Scientist: The target is a DNA polymerase beta domain protein region from Desulfonatronospira: MKPAPADIADRVEPVLSQHRQVIAAYLFGSAASGRLRPGSDIDIAVLLDERAGKFDRKEELERLHPPLCRALRHDVHLVFLNQASCLLLGQVIDKGVLLYVSDQEQLSLFRMRSLTLYTEFAPYMRMFRESMKKKVSKA

The starting design is a 69-residue minibinder: SEEKIRQLKKGIRAFQRQMELLERLLASTSDKGQKKHFRKDYRILAFAKEVLEEDLEEEKEELEEERRQ

A model of the two together, with the target as the first chain:
Amino acid sequence: MKPAPADIADRVEPVLSQHRQVIAAYLFGSAASGRLRPGSDIDIAVLLDERAGKFDRKEELERLHPPLCRALRHDVHLVFLNQASCLLLGQVIDKGVLLYVSDQEQLSLFRMRSLTLYTEFAPYMRMFRESMKKKVSKA
Amino acid sequence: SEEKIRQLKKGIRAFQRQMELLERLLASTSDKGQKKHFRKDYRILAFAKEVLEEDLEEEKEELEEERRQ
Repeated sequence: MKPAPADIADRVEPVLSQHRQVIAAYLFGSAASGRLRPGSDIDIAVLLDERAGKFDRKEELERLHPPLCRALRHDVHLVFLNQASCLLLGQVIDKGVLLYVSDQEQLSLFRMRSLTLYTEFAPYMRMFRESMKKKVSKA
Repeated sequence: SEEKIRQLKKGIRAFQRQMELLERLLASTSDKGQKKHFRKDYRILAFAKEVLEEDLEEEKEELEEERRQ
């Protein structure tokens, strides 16, 4: 049984809605593209609210991980969007599936900033990928 | 050709800046899962930067050849 993104969203919503610091969560990686292999983790990226004061992001991740694994009956790889390279931002913005949102305004602000960074970065990744294609085709 | 050289240089700098961000994240992160993710991204960016650096040198040589004609 392969979990569809909509099924994943339904299962994680009761868990995530109980954690006030969670602004949004995205499915990314192989599960988002329908390529989840047996034994692979479901990749979930979480955006935490840090406006109201400092949170121990490690502690929040530890609070979220076990109940998410139980809800999905599957291993979960959980990462923070608050600490993301442009590679992660690209995976989430371009090909990620939104699973949960508690604060649409904060998500929209995050997406606008992330889109700006990603748009400046993406052409260079395309140049790299096209260069690799040329090297393979000439071999 | 000069525009491509400019874009390649920009890409190399962009990859380098992301690698420096990942270095800072690795230094301040204790979680093994997050560190594994950051290291993977770092390796991808390092390889991508190297490929563009090779392309930059090739493009510079091609431009020099064109200007001699």

Where does it sit?

Colleague: Its two helices cover target Leu87, Phe121, Tyr124, Met127 and Phe128, a largely hydrophobic surface with polar neighbours. All structures and binding changes here are computed, not measured.

Scientist: Each trial is compared with the reference, the best design so far. First come alanine in place of binder Leu45, which touches target Leu87 and Phe121, and phenylalanine in place of Leu52, which touches target Met127 and Phe128. Is predicted binding tighter, looser or the same?

Colleague: Far looser, with no reliable placement. Alanine may leave a cavity, or phenylalanine may crowd its neighbours.

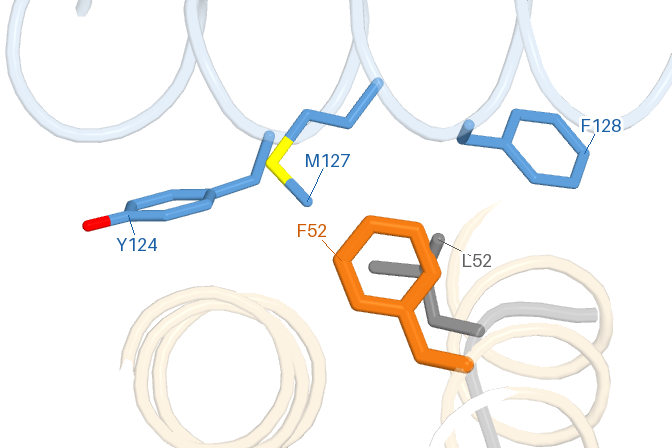
Phenylalanine (orange) in place of binder Leu52 (gray), with target Tyr124, Met127 and Phe128 (blue). Each close-up shows one of several predicted models, with close polar atoms joined by dashes; the discussion ignores those that don't recur across predictions.

Scientist: Binder Gln18 hydrogen-bonds to target Cys86's backbone and touches target Phe121. With tryptophan in place of Gln18 and isoleucine in place of Leu52, does the binder hold on more tightly?

Colleague: Seemingly not; its predicted grip loosens greatly, and its position is uncertain. Tryptophan may be too bulky to preserve that bond.

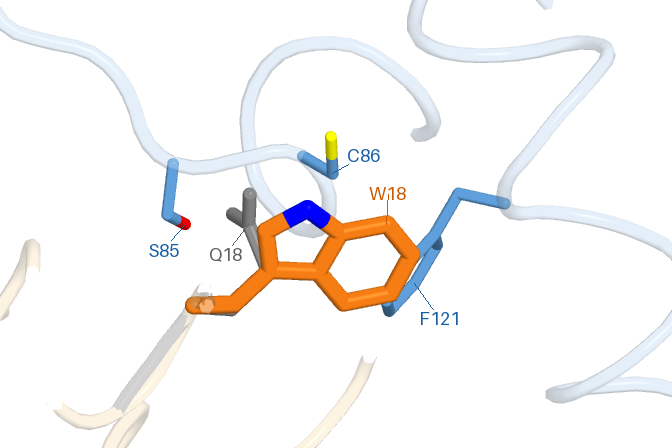
Tryptophan in place of Gln18, overlaid on the reference pose, with target Cys86 and Phe121.

Scientist: How does binding shift with methionine in place of both Gln34, which touches target Phe80, and Ile44, which touches target Leu87?

Colleague: Sharply downward, in the prediction. Met34 adds contacts with target Arg57 and Val79, Met44 adds target Met125, and binder His37 hydrogen-bonds to target His77. But binder Gln18 loses its backbone bond, which may outweigh those gains.

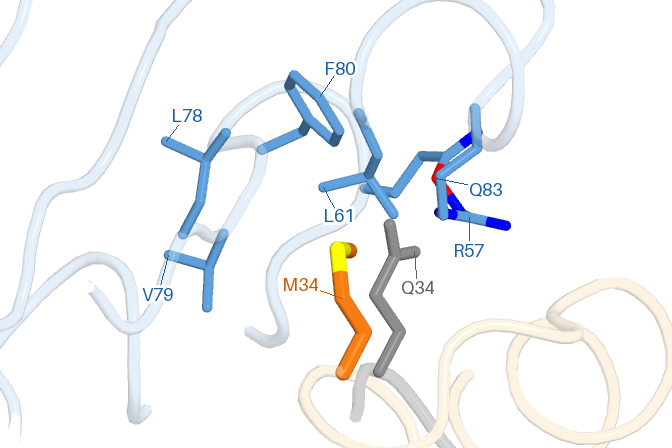
Methionine in place of Gln34, with target Arg57, Val79 and Phe80.

Scientist: Binder Asp41 hydrogen-bonds to target Ser85, while Asp55 bonds to target Ser131 and Lys135. Tell me whether methionine in place of Asp41 and asparagine in place of Asp55 affect binding.

Colleague: They seem to: predicted binding weakens greatly, leaving no dependable pose. Methionine hydrogen-bonds poorly and asparagine cannot form a salt bridge, so either could contribute.

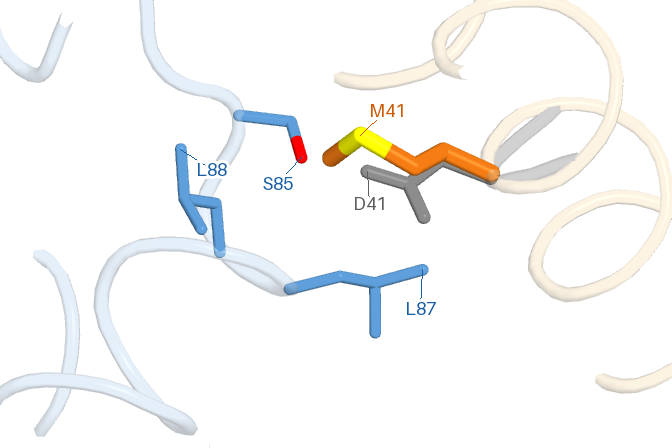
Methionine in place of Asp41, overlaid on the reference pose, with target Ser85 and Leu87.

Scientist: What is your verdict on valine in place of Gly11, which grazes target Tyr124, with methionine in place of Ile44?

Colleague: Far looser, as modelled, with contacts unresolved. Glycine may let the helix approach closely where valine cannot, though Met44 is also suspect.

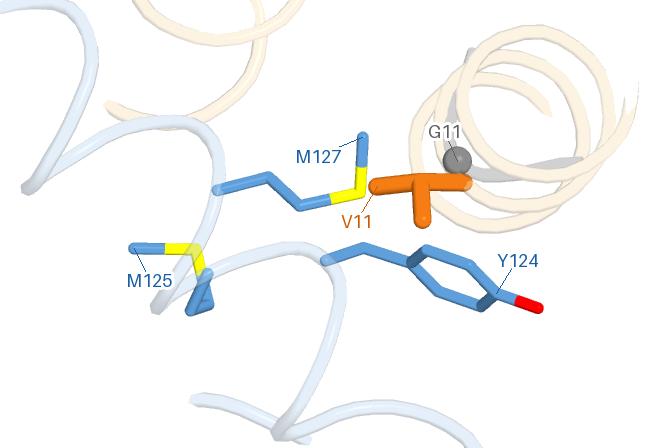
Valine in place of Gly11, overlaid on the reference pose, with target Tyr124 and Met127.

Scientist: Binder Gln7 and Leu52 both touch target Met127. Do threonine in place of Gln7 and alanine in place of Leu52 tighten the hold?

Colleague: Seemingly not; the predicted grip stays similar. Thr7 still meets target Met127, while Ala52 makes no lasting contact, suggesting that this leucine is dispensable.

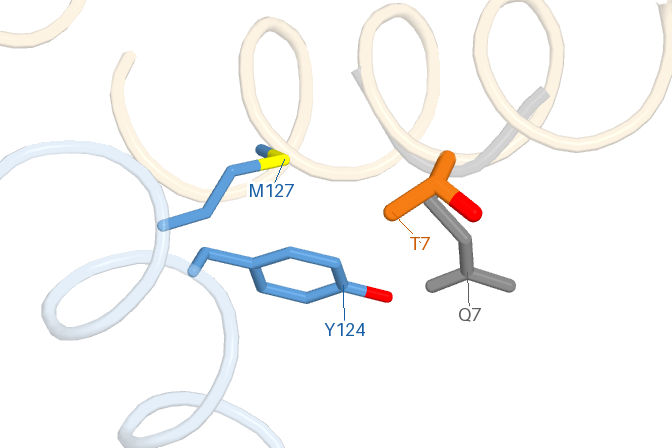
Threonine in place of Gln7, with target Tyr124 and Met127.

Scientist: Again beside target Met127 and Tyr124, how does binding shift with leucine in place of Gln7 and isoleucine in place of Gly11?

Colleague: Predicted binding drops steeply, and no clear pose emerges. Crowding at binder position 11 would fit, although Leu7 could contribute.

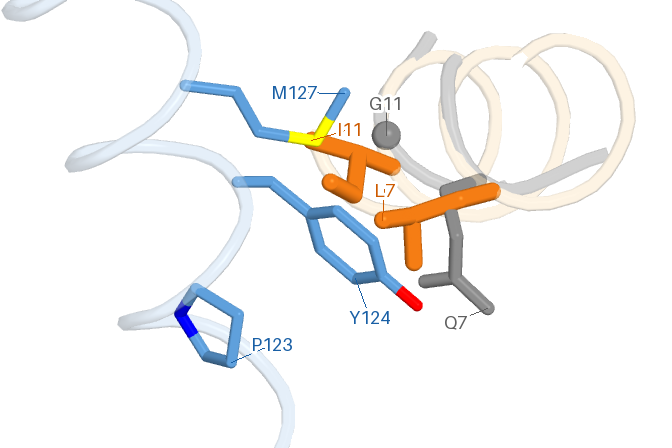
Isoleucine in place of Gly11 and leucine in place of Gln7, overlaid on the reference pose, with target Tyr124 and Met127.

Scientist: Do isoleucine in place of Gln18, the partner of target Cys86, and methionine in place of Ile44 affect binding?

Colleague: They seem to: computed binding is much weaker, without a trustworthy pose. Isoleucine cannot supply glutamine's hydrogen bond, but every variant carrying Met44 also fares badly, so the cause is ambiguous.

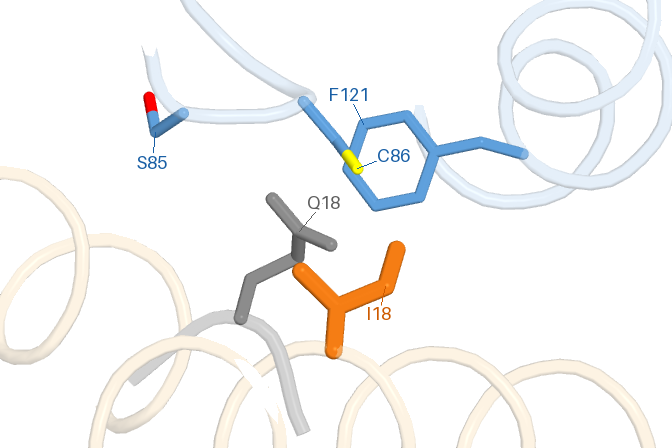
Isoleucine in place of Gln18, with target Cys86 and Phe121.

Scientist: Take leucine in place of Phe47, which touches target Phe128 and Met132, and glycine in place of Ala48, also against Phe128. Tighter, looser or the same?

Colleague: About the same, by prediction. Leu47 keeps only target Phe128, which Gly48 just brushes. New contacts elsewhere, including a hydrogen bond from binder Thr29 to target Arg57, may offset the lost packing.

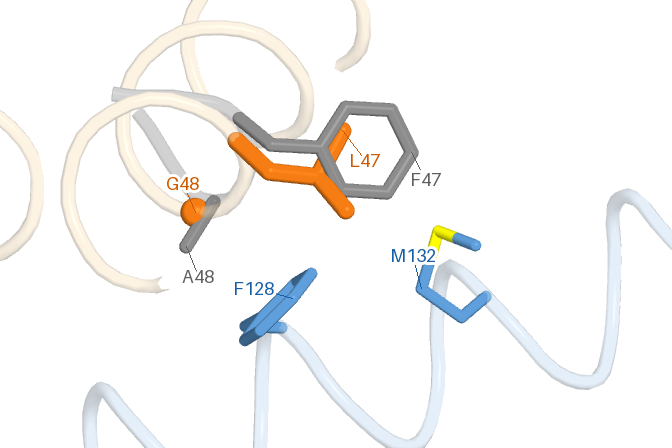
Leucine in place of Phe47 and glycine in place of Ala48, with target Phe128 and Met132.

Scientist: Is the hold tighter with asparagine in place of Phe38, which skims target Gln83, and tyrosine in place of Asp41, the partner of target Ser85?

Colleague: Seemingly not; the modelled grip is far looser and the placement unclear. Both trials that remove binder Asp41 suffer, suggesting that its short polar side chain matters, though neither isolates it.

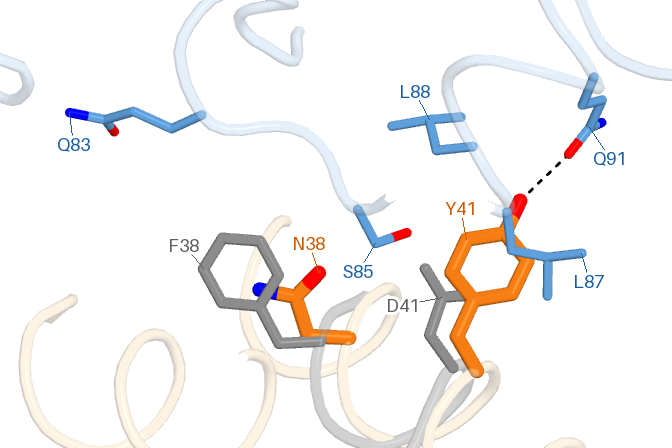
Tyrosine in place of Asp41 and asparagine in place of Phe38, with target Gln83, Ser85 and Leu87.

Scientist: How does binding shift with asparagine in place of Leu22, which rests on target Ser85, and lysine in place of Glu57, which lacks a stable contact?

Colleague: Downward, as computed. Asn22 only grazes target Ser85, binder Lys57 stays unengaged, and binder Leu45 loses target Phe121. Poorer packing is a plausible cause.

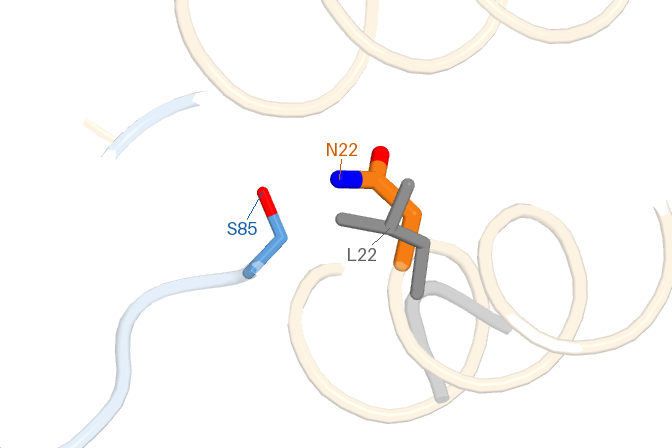
Asparagine in place of Leu22, with target Ser85.

Scientist: Tell me whether binding changes with glycine in place of Ser28, which has no regular target partner, and glutamate in place of Gln34, which touches target Phe80.

Colleague: It seems to: predicted binding improves, and this becomes the reference. Glu34 trades that contact for a salt bridge with target Arg57, while Gly28 remains unengaged. Charge pairing, which methionine could not offer, probably helps, though the replacements are not separated.

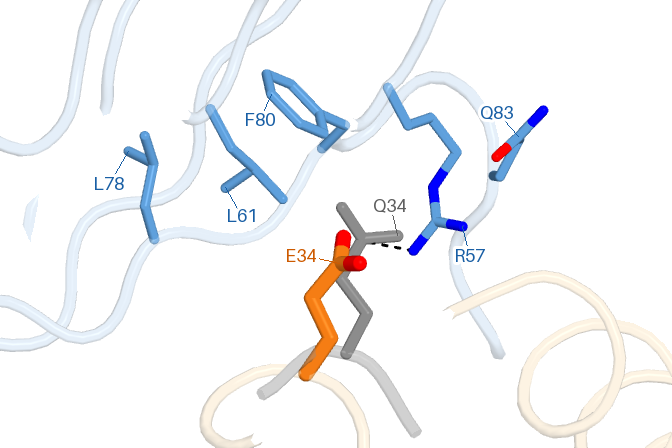
Glutamate in place of Gln34, with target Arg57 and Phe80.

Scientist: Binder His37 now touches target Phe28 and Val79. What is the verdict on arginine in place of His37, with leucine in place of Phe47?

Colleague: Looser, in the prediction. Arg37 instead meets target His77 and hydrogen-bonds to target Gln91, while Leu47 loses target Met132. Since Leu47 is tolerated in its earlier pairing, arginine's poorer fit seems the likelier cause.

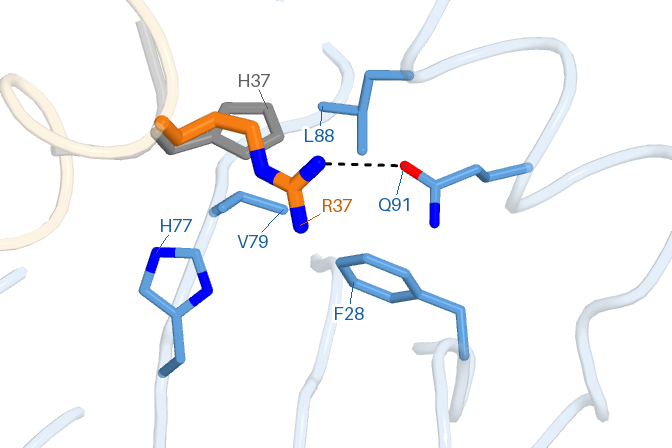
Arginine in place of His37, with target Phe28, His77, Val79 and Gln91.

Scientist: Does the binder hold more tightly with leucine in place of Ala14, against target Tyr124, and isoleucine in place of Leu22, against target Ser85?

Colleague: Seemingly not; its predicted grip loosens. Both contacts persist, Leu14 adds target Glu120, and binder Gln7 hydrogen-bonds to target Tyr124. The contacts don't explain the decline.

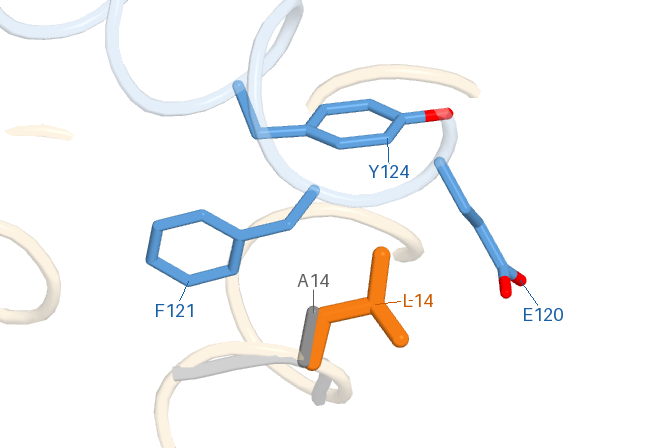
Leucine in place of Ala14, with target Glu120 and Tyr124.

Scientist: How does binding shift with leucine in place of both Gly11, beside target Tyr124, and Val51, which touches target Phe128 and Met132?

Colleague: Far downward, as modelled, with no settled pose. Every variant enlarging Gly11 does poorly, which suggests limited room, though Leu51 might also crowd the interface.

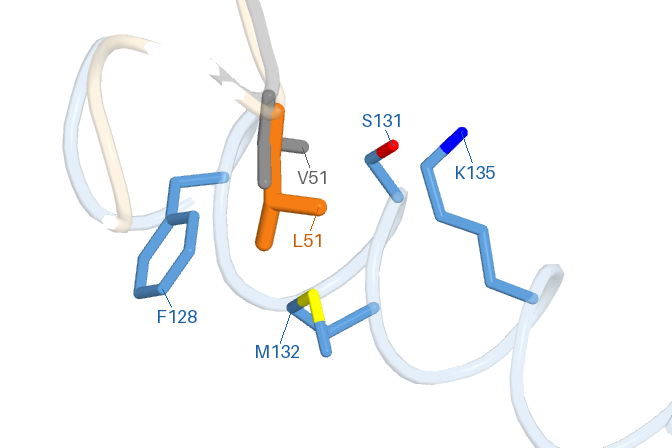
Leucine in place of Val51, overlaid on the reference pose, with target Phe128 and Met132.

Scientist: Is binding affected by glycine in place of Arg24, which lacks a consistent contact, and glutamate in place of Phe47, against target Phe128 and Met132?

Colleague: It seems so: predicted binding improves, making this the reference. Glu47 keeps only target Phe128, Gly24 gains no partner, and binder Ala14 adds target Phe121. The binder may settle differently, but the contacts credit neither replacement clearly.

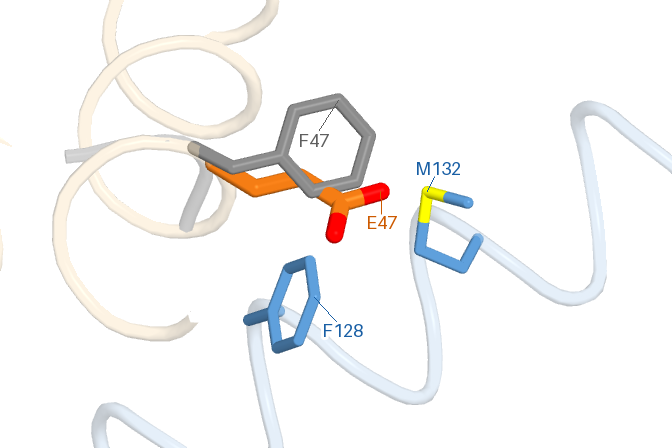
Glutamate in place of Phe47, with target Phe128 and Met132.

Scientist: Consider leucine in place of Gly33, which brushes target His77, and asparagine in place of Leu45, against target Leu87 and Phe121. Tighter, looser or the same?

Colleague: Looser, by prediction. Leu33 has no lasting contact, Asn45 scarcely reaches either partner, and binder His37 loses target Phe28 and its hydrogen bond to target Asp43. As with alanine at position 45, lost hydrophobic packing may be responsible.

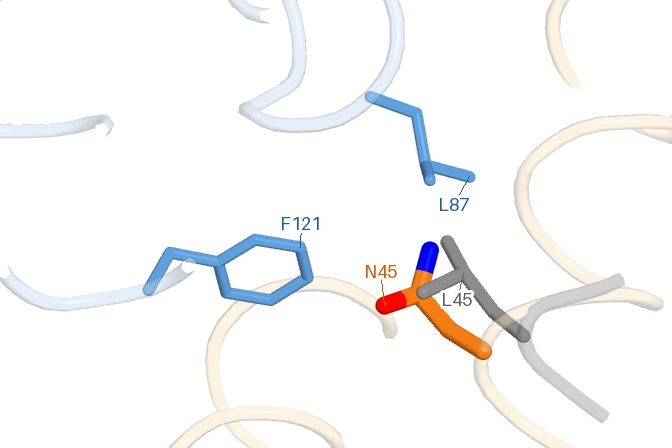
Asparagine in place of Leu45, with target Leu87 and Phe121.

Scientist: Which design is best overall?

Colleague: The one carrying Gly24, Gly28, Glu34 and Glu47, with a confidently modelled interface and far better predicted binding than the start: SEEKIRQLKKGIRAFQRQMELLEGLLAGTSDKGEKKHFRKDYRILAEAKEVLEEDLEEEKEELEEERRQ

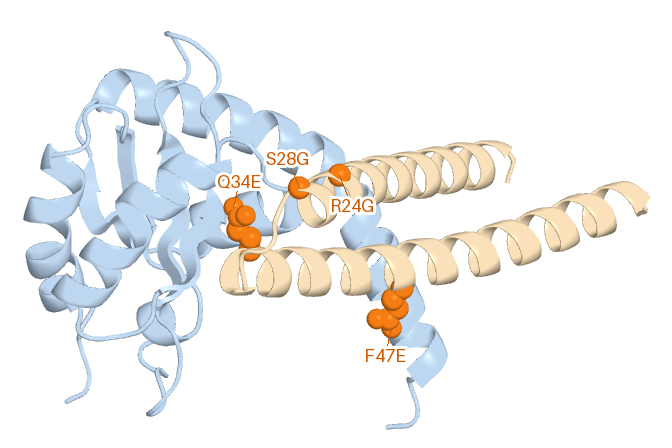
The final complex, with the target pale blue, the binder pale orange and changed side chains as orange spheres.

Scientist: What does this target want from a binder?

Colleague: The predictions favor a hydrophobic centre, with binder Phe15, Ile44, Leu45 and Val51 covering target Leu87, Phe121, Tyr124 and Phe128. Around it they favor matched polar partners: binder Gln18 for target Cys86's backbone, His37 for target Asp43, Asp41 for target Ser85, Glu34 for target Arg57, and Glu54 and Asp55 for target Lys135. Binder positions 47 and 52 seem not to need large hydrophobic side chains.

Because replacements come in pairs, each preference is an inference. Still, the predictions argue against enlarging binder Gly11, making Leu45 small or polar, or trading those polar partners for bulk.